A binder for this putative archaeal transcriptional regulator faces a largely polar site, where charged groups, amides and hydroxyls surround a few tyrosine rings and a leucine. Covering polar groups strips away their water, so the chemical problem is to supply replacement hydrogen bonds while fitting closely against the limited nonpolar surface. All structures and binding effects described here are computed predictions, not experimental measurements.

Target sequence: MKDLTAFQRDLLYAIASLDEPYGLGIKEELESYYDDDVNTGRVYQNLGKLVDSEYVEKAAIDKRTNSYTLTAKATTAMDDRQTWETKQVQRIDAGDTTPSAEAETHS

Starting minibinder, 86 residues: SAVKKALNKAKNDPNLSPEKVKEYKKEIKKAVKKDFAEFGYEQAQEALDQDQDQDQDQDEGLPESLKDAINDTDYRIERIYKALQQ

A model of the two together, with the target as the first chain:
């Protein structure tokens, strides 16, 4: 995860949320999360990079359409990231910071 | 094109009301316009009309991302159709 851009990290989570993650479906999921348009070329270019780095596996759904699935490398990295994030959020509570609204939403 | 074929199929489907066909057309146009917006009008129009009965392959030199999006469009159109039947 630490070798990935923020956009590439978000792509992993978008893939994780979908039953049949194809490129335009992943784009749509990100647009829903960002509440804004996402560049189509940026999505496919970064999916290619994630395949090259072995975070994502590309497989055909049919003749023309590809599905993208998370590898064990990706799920391990996401678990490690979640552990680190939880630890950081706990420090906010120990530091007597602003109200717990941040603890209610993790976005 | 895939959009024209899908609309003709929906128009001829006896299980779809004219109101559902109109909604399908609207949803397809919205999705396609949004997915191809960054490629410009000319490239997006080529992506949508790739079956113009031309002998030459016109996708040579197109960005790989545009080719991937064109290939995914049929699958996306089918998913919209299924969603409207629910």
């Amino acid at each position: 995860m630490k070798d990935l851009t923020a956009f590439q990290r978000d792509l992993l989570y978008a893939i994780a949320s979908l039953d049949e993650p194809y490129g335009l479906g992943i784009k749509e999921e990100l647009e829903s999360y960002y509440d804004d348009d996402v560049n189509t070329g940026r999505v496919y270019q970064n999916l290619g990079k994630l395949v090259d780095s072995e975070y994502v596996e590309k497989a055909a759904i049919d003749k023309r359409t590809n599905s993208y699935t998370l590898t064990a490398k990706a799920t391990t990295a996401m678990d490690d990231r979640q552990t680190w994030e939880t630890k950081q959020v706990q420090r906010i509570d120990a530091g007597d910071t602003t109200p717990s609204a941040e603890a209610e939403t993790h976005s | 094109s895939a959009v024209k074929k899908a609309l003709n199929k929906a128009k001829n489907d006896p299980n779809l009301s004219p109101e559902k066909v109109k909604e399908y057309k609207k949803e397809i146009k919205k999705a396609v316009k949004k997915d191809f917006a960054e490629f410009g009008y000319e490239q997006a129009q080529e992506a949508l009309d790739q079956d113009q009965d031309q002998d030459q392959d016109q996708d040579e030199g197109l960005p790989e991302s545009l080719k991937d999006a064109i290939n995914d469009t049929d699958y996306r159109i089918e998913r919209i159709y299924k969603a409207l039947q629910q």

Initially, binder helix 2 lies against target Thr40 and its neighbours, while helix 4 runs across target Tyr22, Leu24 and Tyr44.

## Variant 1: F39N

F39N, in helix 2, is predicted to bind far worse than the starting design. The original phenylalanine rests against target Thr40, and the smaller, polar asparagine leaves the binder without a reliable pose. The ring's packing may matter in this starting arrangement, and Phe39 stays.

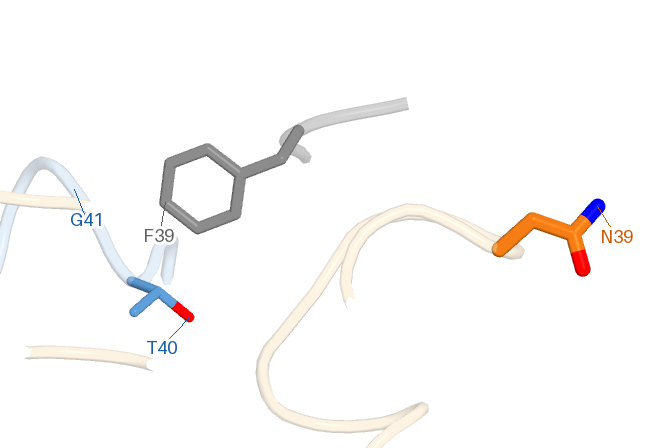
F39N laid onto the earlier pose, with the old side chain gray, the new one orange, and target Thr40 and Gly41 blue. Here and below, any dashes link polar atoms that lie close in one sampled model; the text goes by what most predictions agree on, which may be fewer bonds.

## Variant 2: S65N

With S65N in helix 4, the design is predicted to bind worse. Serine fits against target Gly41 and Tyr44, where a longer amide may lack room, although the variant's placement is too uncertain to confirm this. Serine is retained.

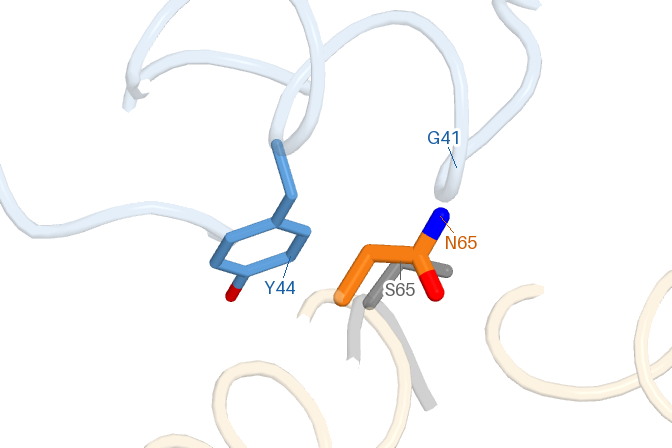
S65N beside target Gly41 and Tyr44.

## Variant 3: N71Y

N71Y, in helix 4, is predicted to bind worse and is dropped. Asparagine lies against target Arg64 and hydrogen-bonds to it, with a further backbone hydrogen bond to target Thr65. A bulky ring may suit this polar loop poorly, but no dependable pose shows where it goes.

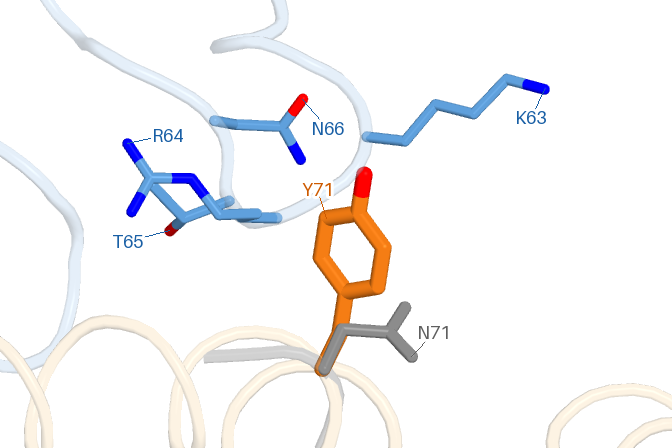
N71Y near target Lys63, Arg64, Thr65 and Asn66.

## Variant 4: R76E

The charge reversal R76E, in helix 4, is predicted to bind better. Arginine lies against target Tyr22 and Leu24 and forms a salt bridge with target Glu28. Glutamate keeps the leucine contact, gives up the bridge and hydrogen-bonds to the tyrosine.

The whole binder also shifts. Its Lys4 pairs with target Asp37, and its Asp35 gains hydrogen bonds to target Asn39 and Thr40 while leaving target Leu24 and Lys27. Binder Lys34 loses its bridge to target Glu31. The benefit may therefore come from the new seating as a whole. This becomes the best design so far.

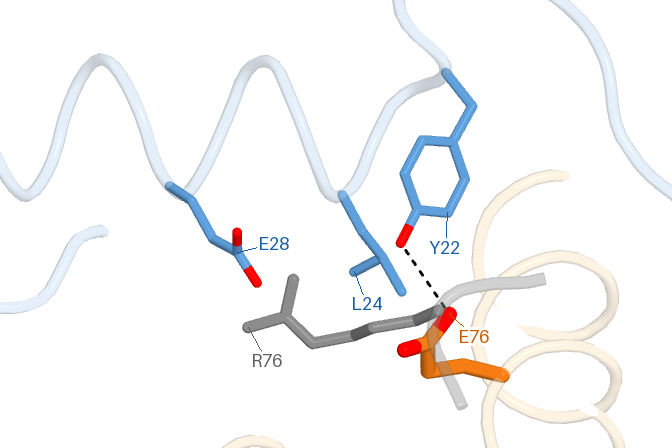
R76E with target Tyr22, Leu24 and Glu28.

## Variant 5: D35E

D35E lengthens a helix 2 side chain by one methylene, and the variant is predicted to bind better. Both acids make a backbone hydrogen bond to target Asn39, and both touch and hydrogen-bond to target Thr40. Glutamate adds a bond to that threonine's backbone, suggesting that extra reach positions the carboxylate better. D35E is carried forward.

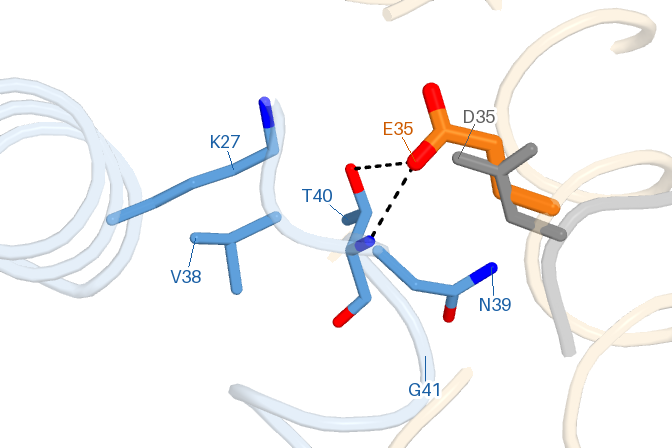
D35E near target Lys27, Asn39, Thr40 and Gly41.

## Variant 6: E35D, E42K, P63S, E76R

Together, E35D, E42K, P63S and E76R give a design predicted to bind far worse, with no trustworthy pose. Two substitutions undo the earlier gains, removing the glutamates that bond to target Thr40 and Tyr22. They are plausible causes, since binder Glu42 in helix 3 and Pro63 in a loop make no steady target contact, but the effects cannot be separated. None is kept.

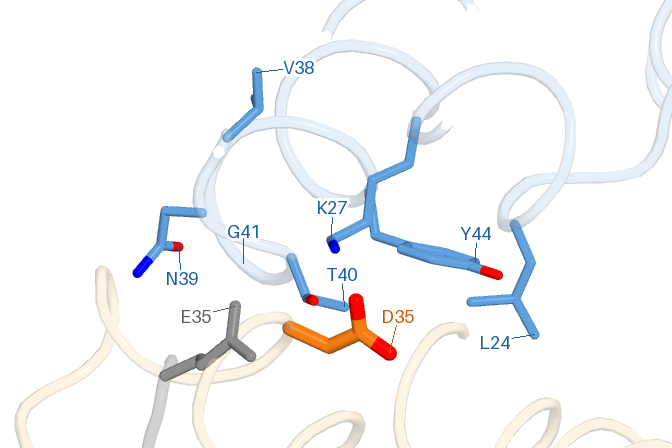
E35D laid onto the earlier pose, near target Lys27, Asn39 and Thr40.

## Variant 7: G40P, L62F, D72N, E76N

The combination of G40P, L62F, D72N and E76N is predicted to bind far worse and is discarded. In helix 4, neutral amides replace the acids that hydrogen-bond to target Tyr44 and Tyr22. In the binder's loops, Gly40 only grazes target Gln45, and Leu62 has no lasting target contact. Altered hydrogen bonding or loop shape could each explain why the variant cannot be placed reliably.

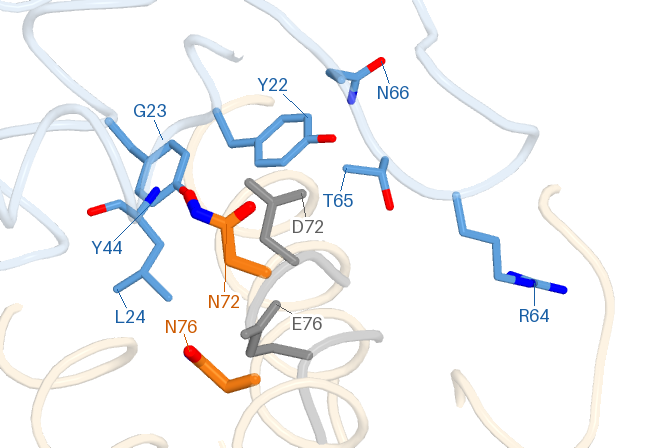
D72N and E76N around target Tyr22, Gly23, Leu24 and Tyr44.

## Variant 8: D74P

D74P is predicted to bind far worse. Aspartate forms a salt bridge with target Arg64, whereas the proline variant has no well-defined pose. Proline lacks the backbone NH needed for helical hydrogen bonding, so it probably distorts helix 4 amid its contact residues. Asp74 stays.

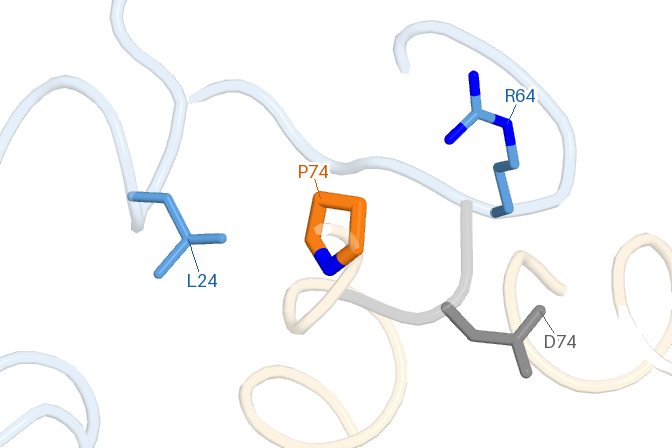
D74P with target Leu24 and Arg64.

## Variant 9: E35Y

A design carrying E35Y in helix 2 is predicted to bind far worse. Glutamate hydrogen-bonds at target Asn39 and Thr40, and no convincing pose emerges with tyrosine. A rigid, neutral ring presumably cannot reproduce the flexible carboxylate's bonds, and glutamate is retained.

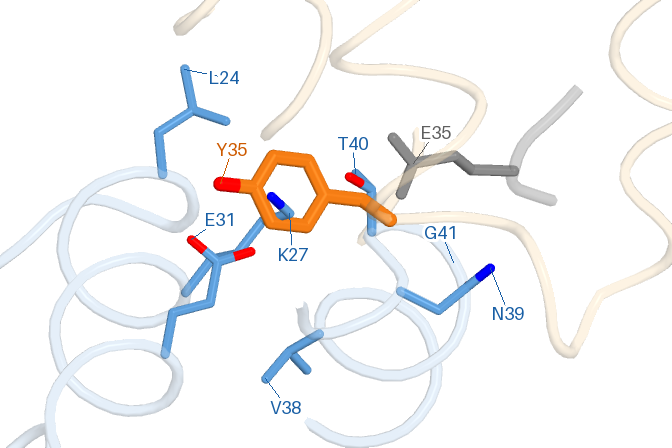
E35Y laid onto the earlier pose, near target Val38, Asn39, Thr40 and Gly41.

## Variant 10: A6I, F39N, E42Q

With A6I, F39N and E42Q, the binder is predicted to bind better, and all three are carried forward. Binder Phe39 lies against target Gly41, Arg42 and Gln45; asparagine keeps the first two contacts and hydrogen-bonds to the glutamine. Binder Phe36 also gains contact with that glutamine. Positions 6 and 42, in helices 1 and 3, have no steady target contact before or after.

F39N alone fares badly in the starting design, so context matters. The shifted pose may give the amide a partner, or the accompanying substitutions may help indirectly. No single one can take the credit.

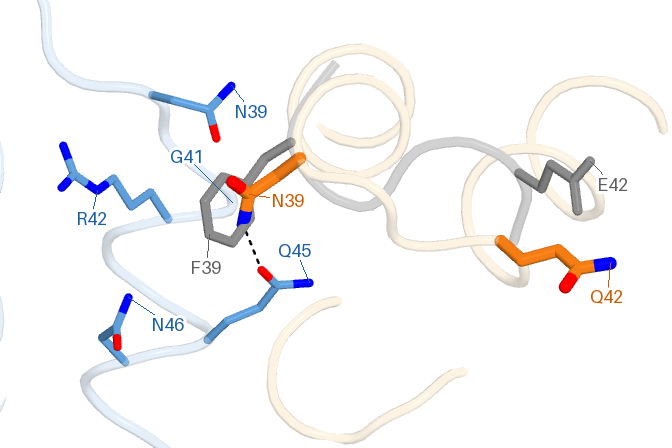
F39N and E42Q near target Gly41, Arg42 and Gln45.

## Variant 11: E23A

E23A, in helix 2, is predicted to bind about as well as the best design so far. Neither side chain engages the target steadily, which fits the lack of change. The substitution is not adopted.

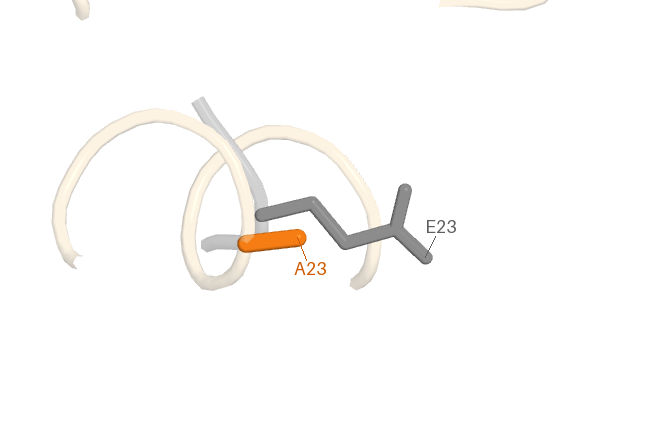
E23A, with no target residue close enough to draw.

## Variant 12: A47D

A47D leaves predicted binding essentially unchanged. This helix 3 position makes no persistent target contact with or without the added charge, and alanine stays.

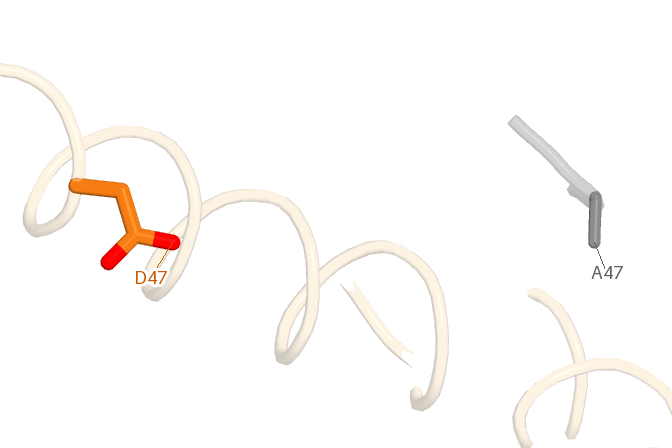
A47D, with the old binder laid onto the new pose and no target residue within drawing range.

## Variant 13: A37K, Y41D, A47D, D74K

Combining A37K, Y41D, A47D and D74K yields a variant predicted to bind better, and it becomes the best design so far. Binder Tyr41, in a loop, rests on target Gln45, which aspartate only brushes. Position 74 loses its salt bridge to target Arg64, while positions 37 and 47, in helices 2 and 3, remain without steady target contacts. Elsewhere, binder Asp72 gains a hydrogen bond to target Thr65, and binder Phe36 leaves target Tyr44.

These contacts do not clearly explain the gain, and A47D alone is neutral. The lost bridge appears dispensable here, which supports helix distortion as the trouble with D74P.

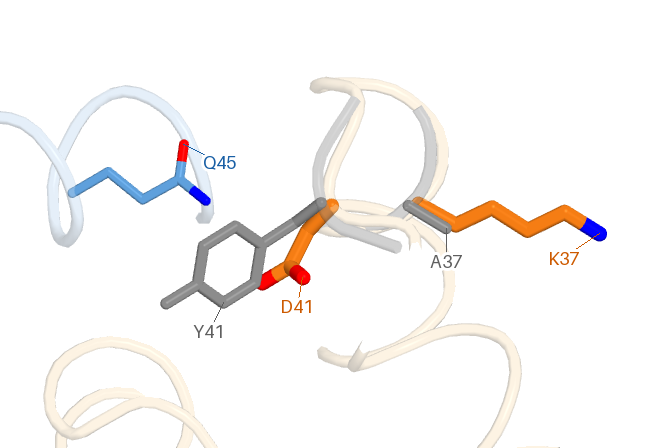
Y41D and A37K with target Gln45.

## Variant 14: L48Q

L48Q, in helix 3, is predicted to bind about equally well and is not kept. Neither residue holds a contact with the target. Binder Asp72 loses its packing against target Tyr22, at no evident cost.

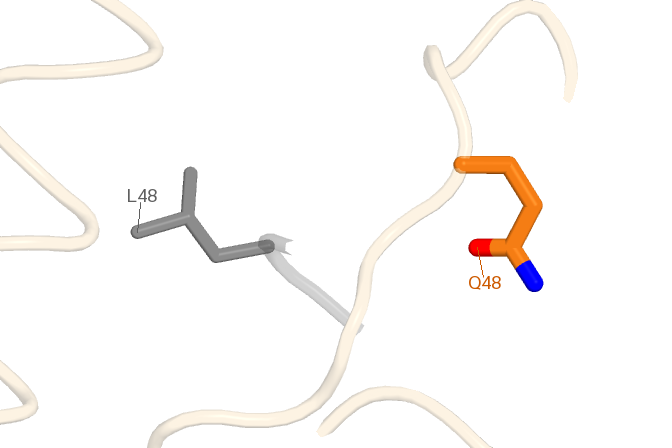
L48Q, with the old binder laid onto the new pose and no target residue near enough to show.

## Variant 15: E35W, N71W, E76W, E78Q

The variant with E35W, N71W, E76W and E78Q is predicted to bind far worse and is set aside. It removes three binder carboxylates: Glu35 at target Thr40, Glu76 at target Tyr22, and Glu78, which pairs with target Arg64. Binder Asn71 by now only skims that arginine. Lost polar bonds and three bulky indoles could both contribute, but no reliable pose distinguishes them.

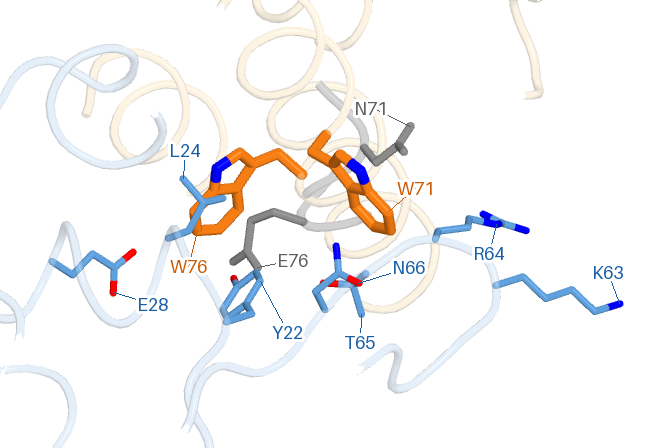
N71W and E76W laid onto the earlier pose, near target Tyr22, Leu24, Arg64 and Thr65.

## Variant 16: A69V

A69V, in helix 4, is predicted to bind far worse. Alanine sits against target Tyr44, and valine touches target Thr40 as well. However, binder Glu35, Tyr75 and Glu76 lose their packing against target Thr40, Thr65 and Leu24, respectively. The branched side chain probably acts as a wedge between closely fitted surfaces. Alanine is retained.

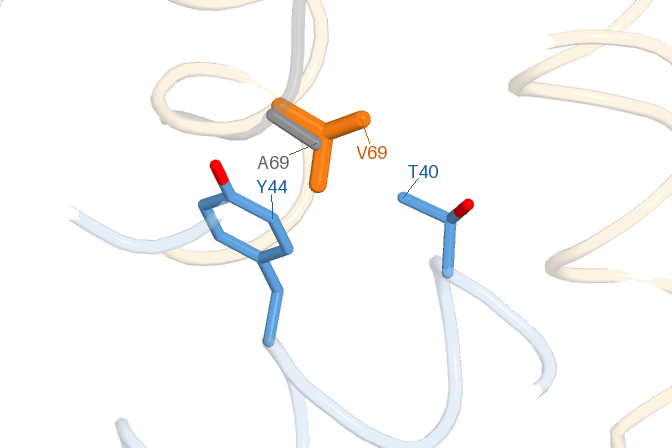
A69V beside target Thr40 and Tyr44.

## The resulting design

The best design overall is variant 13, which is predicted to bind far better than the start. It carries A6I, D35E, A37K, F39N, Y41D, E42Q, A47D, D74K and R76E.

Final sequence: SAVKKILNKAKNDPNLSPEKVKEYKKEIKKAVKKEFKENGDQQAQEDLDQDQDQDQDQDEGLPESLKDAINDTKYEIERIYKALQQ

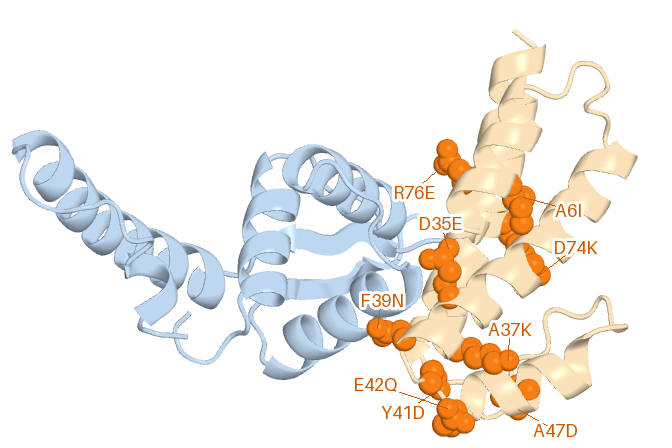
The final complex, with the target pale blue, the binder pale orange, and side chains that differ from the start as orange spheres.

## What this target wants

The predictions favor well-placed carboxylates on binder helices 2 and 4. Single substitutions support Glu35, which reaches the backbone of target Thr40, and Glu76, which bonds to target Tyr22 while resting on target Leu24. Binder Asp72, never changed alone, hydrogen-bonds to target Gly23, Tyr44 and Thr65. Around them, salt bridges join binder Lys4 to target Glu31 and Asp37, binder Glu64 and Asp68 to target Lys58, and binder Glu78 to target Arg64.

Against target Tyr44, the predictions favor small side chains, namely binder Ser65 and Ala69. Binder Asn39 suits target Gln45, though only in the later sequence and pose. The changes to avoid are added bulk at binder positions 65 and 69, aromatic rings in place of Glu35 or Asn71, and proline within helix 4.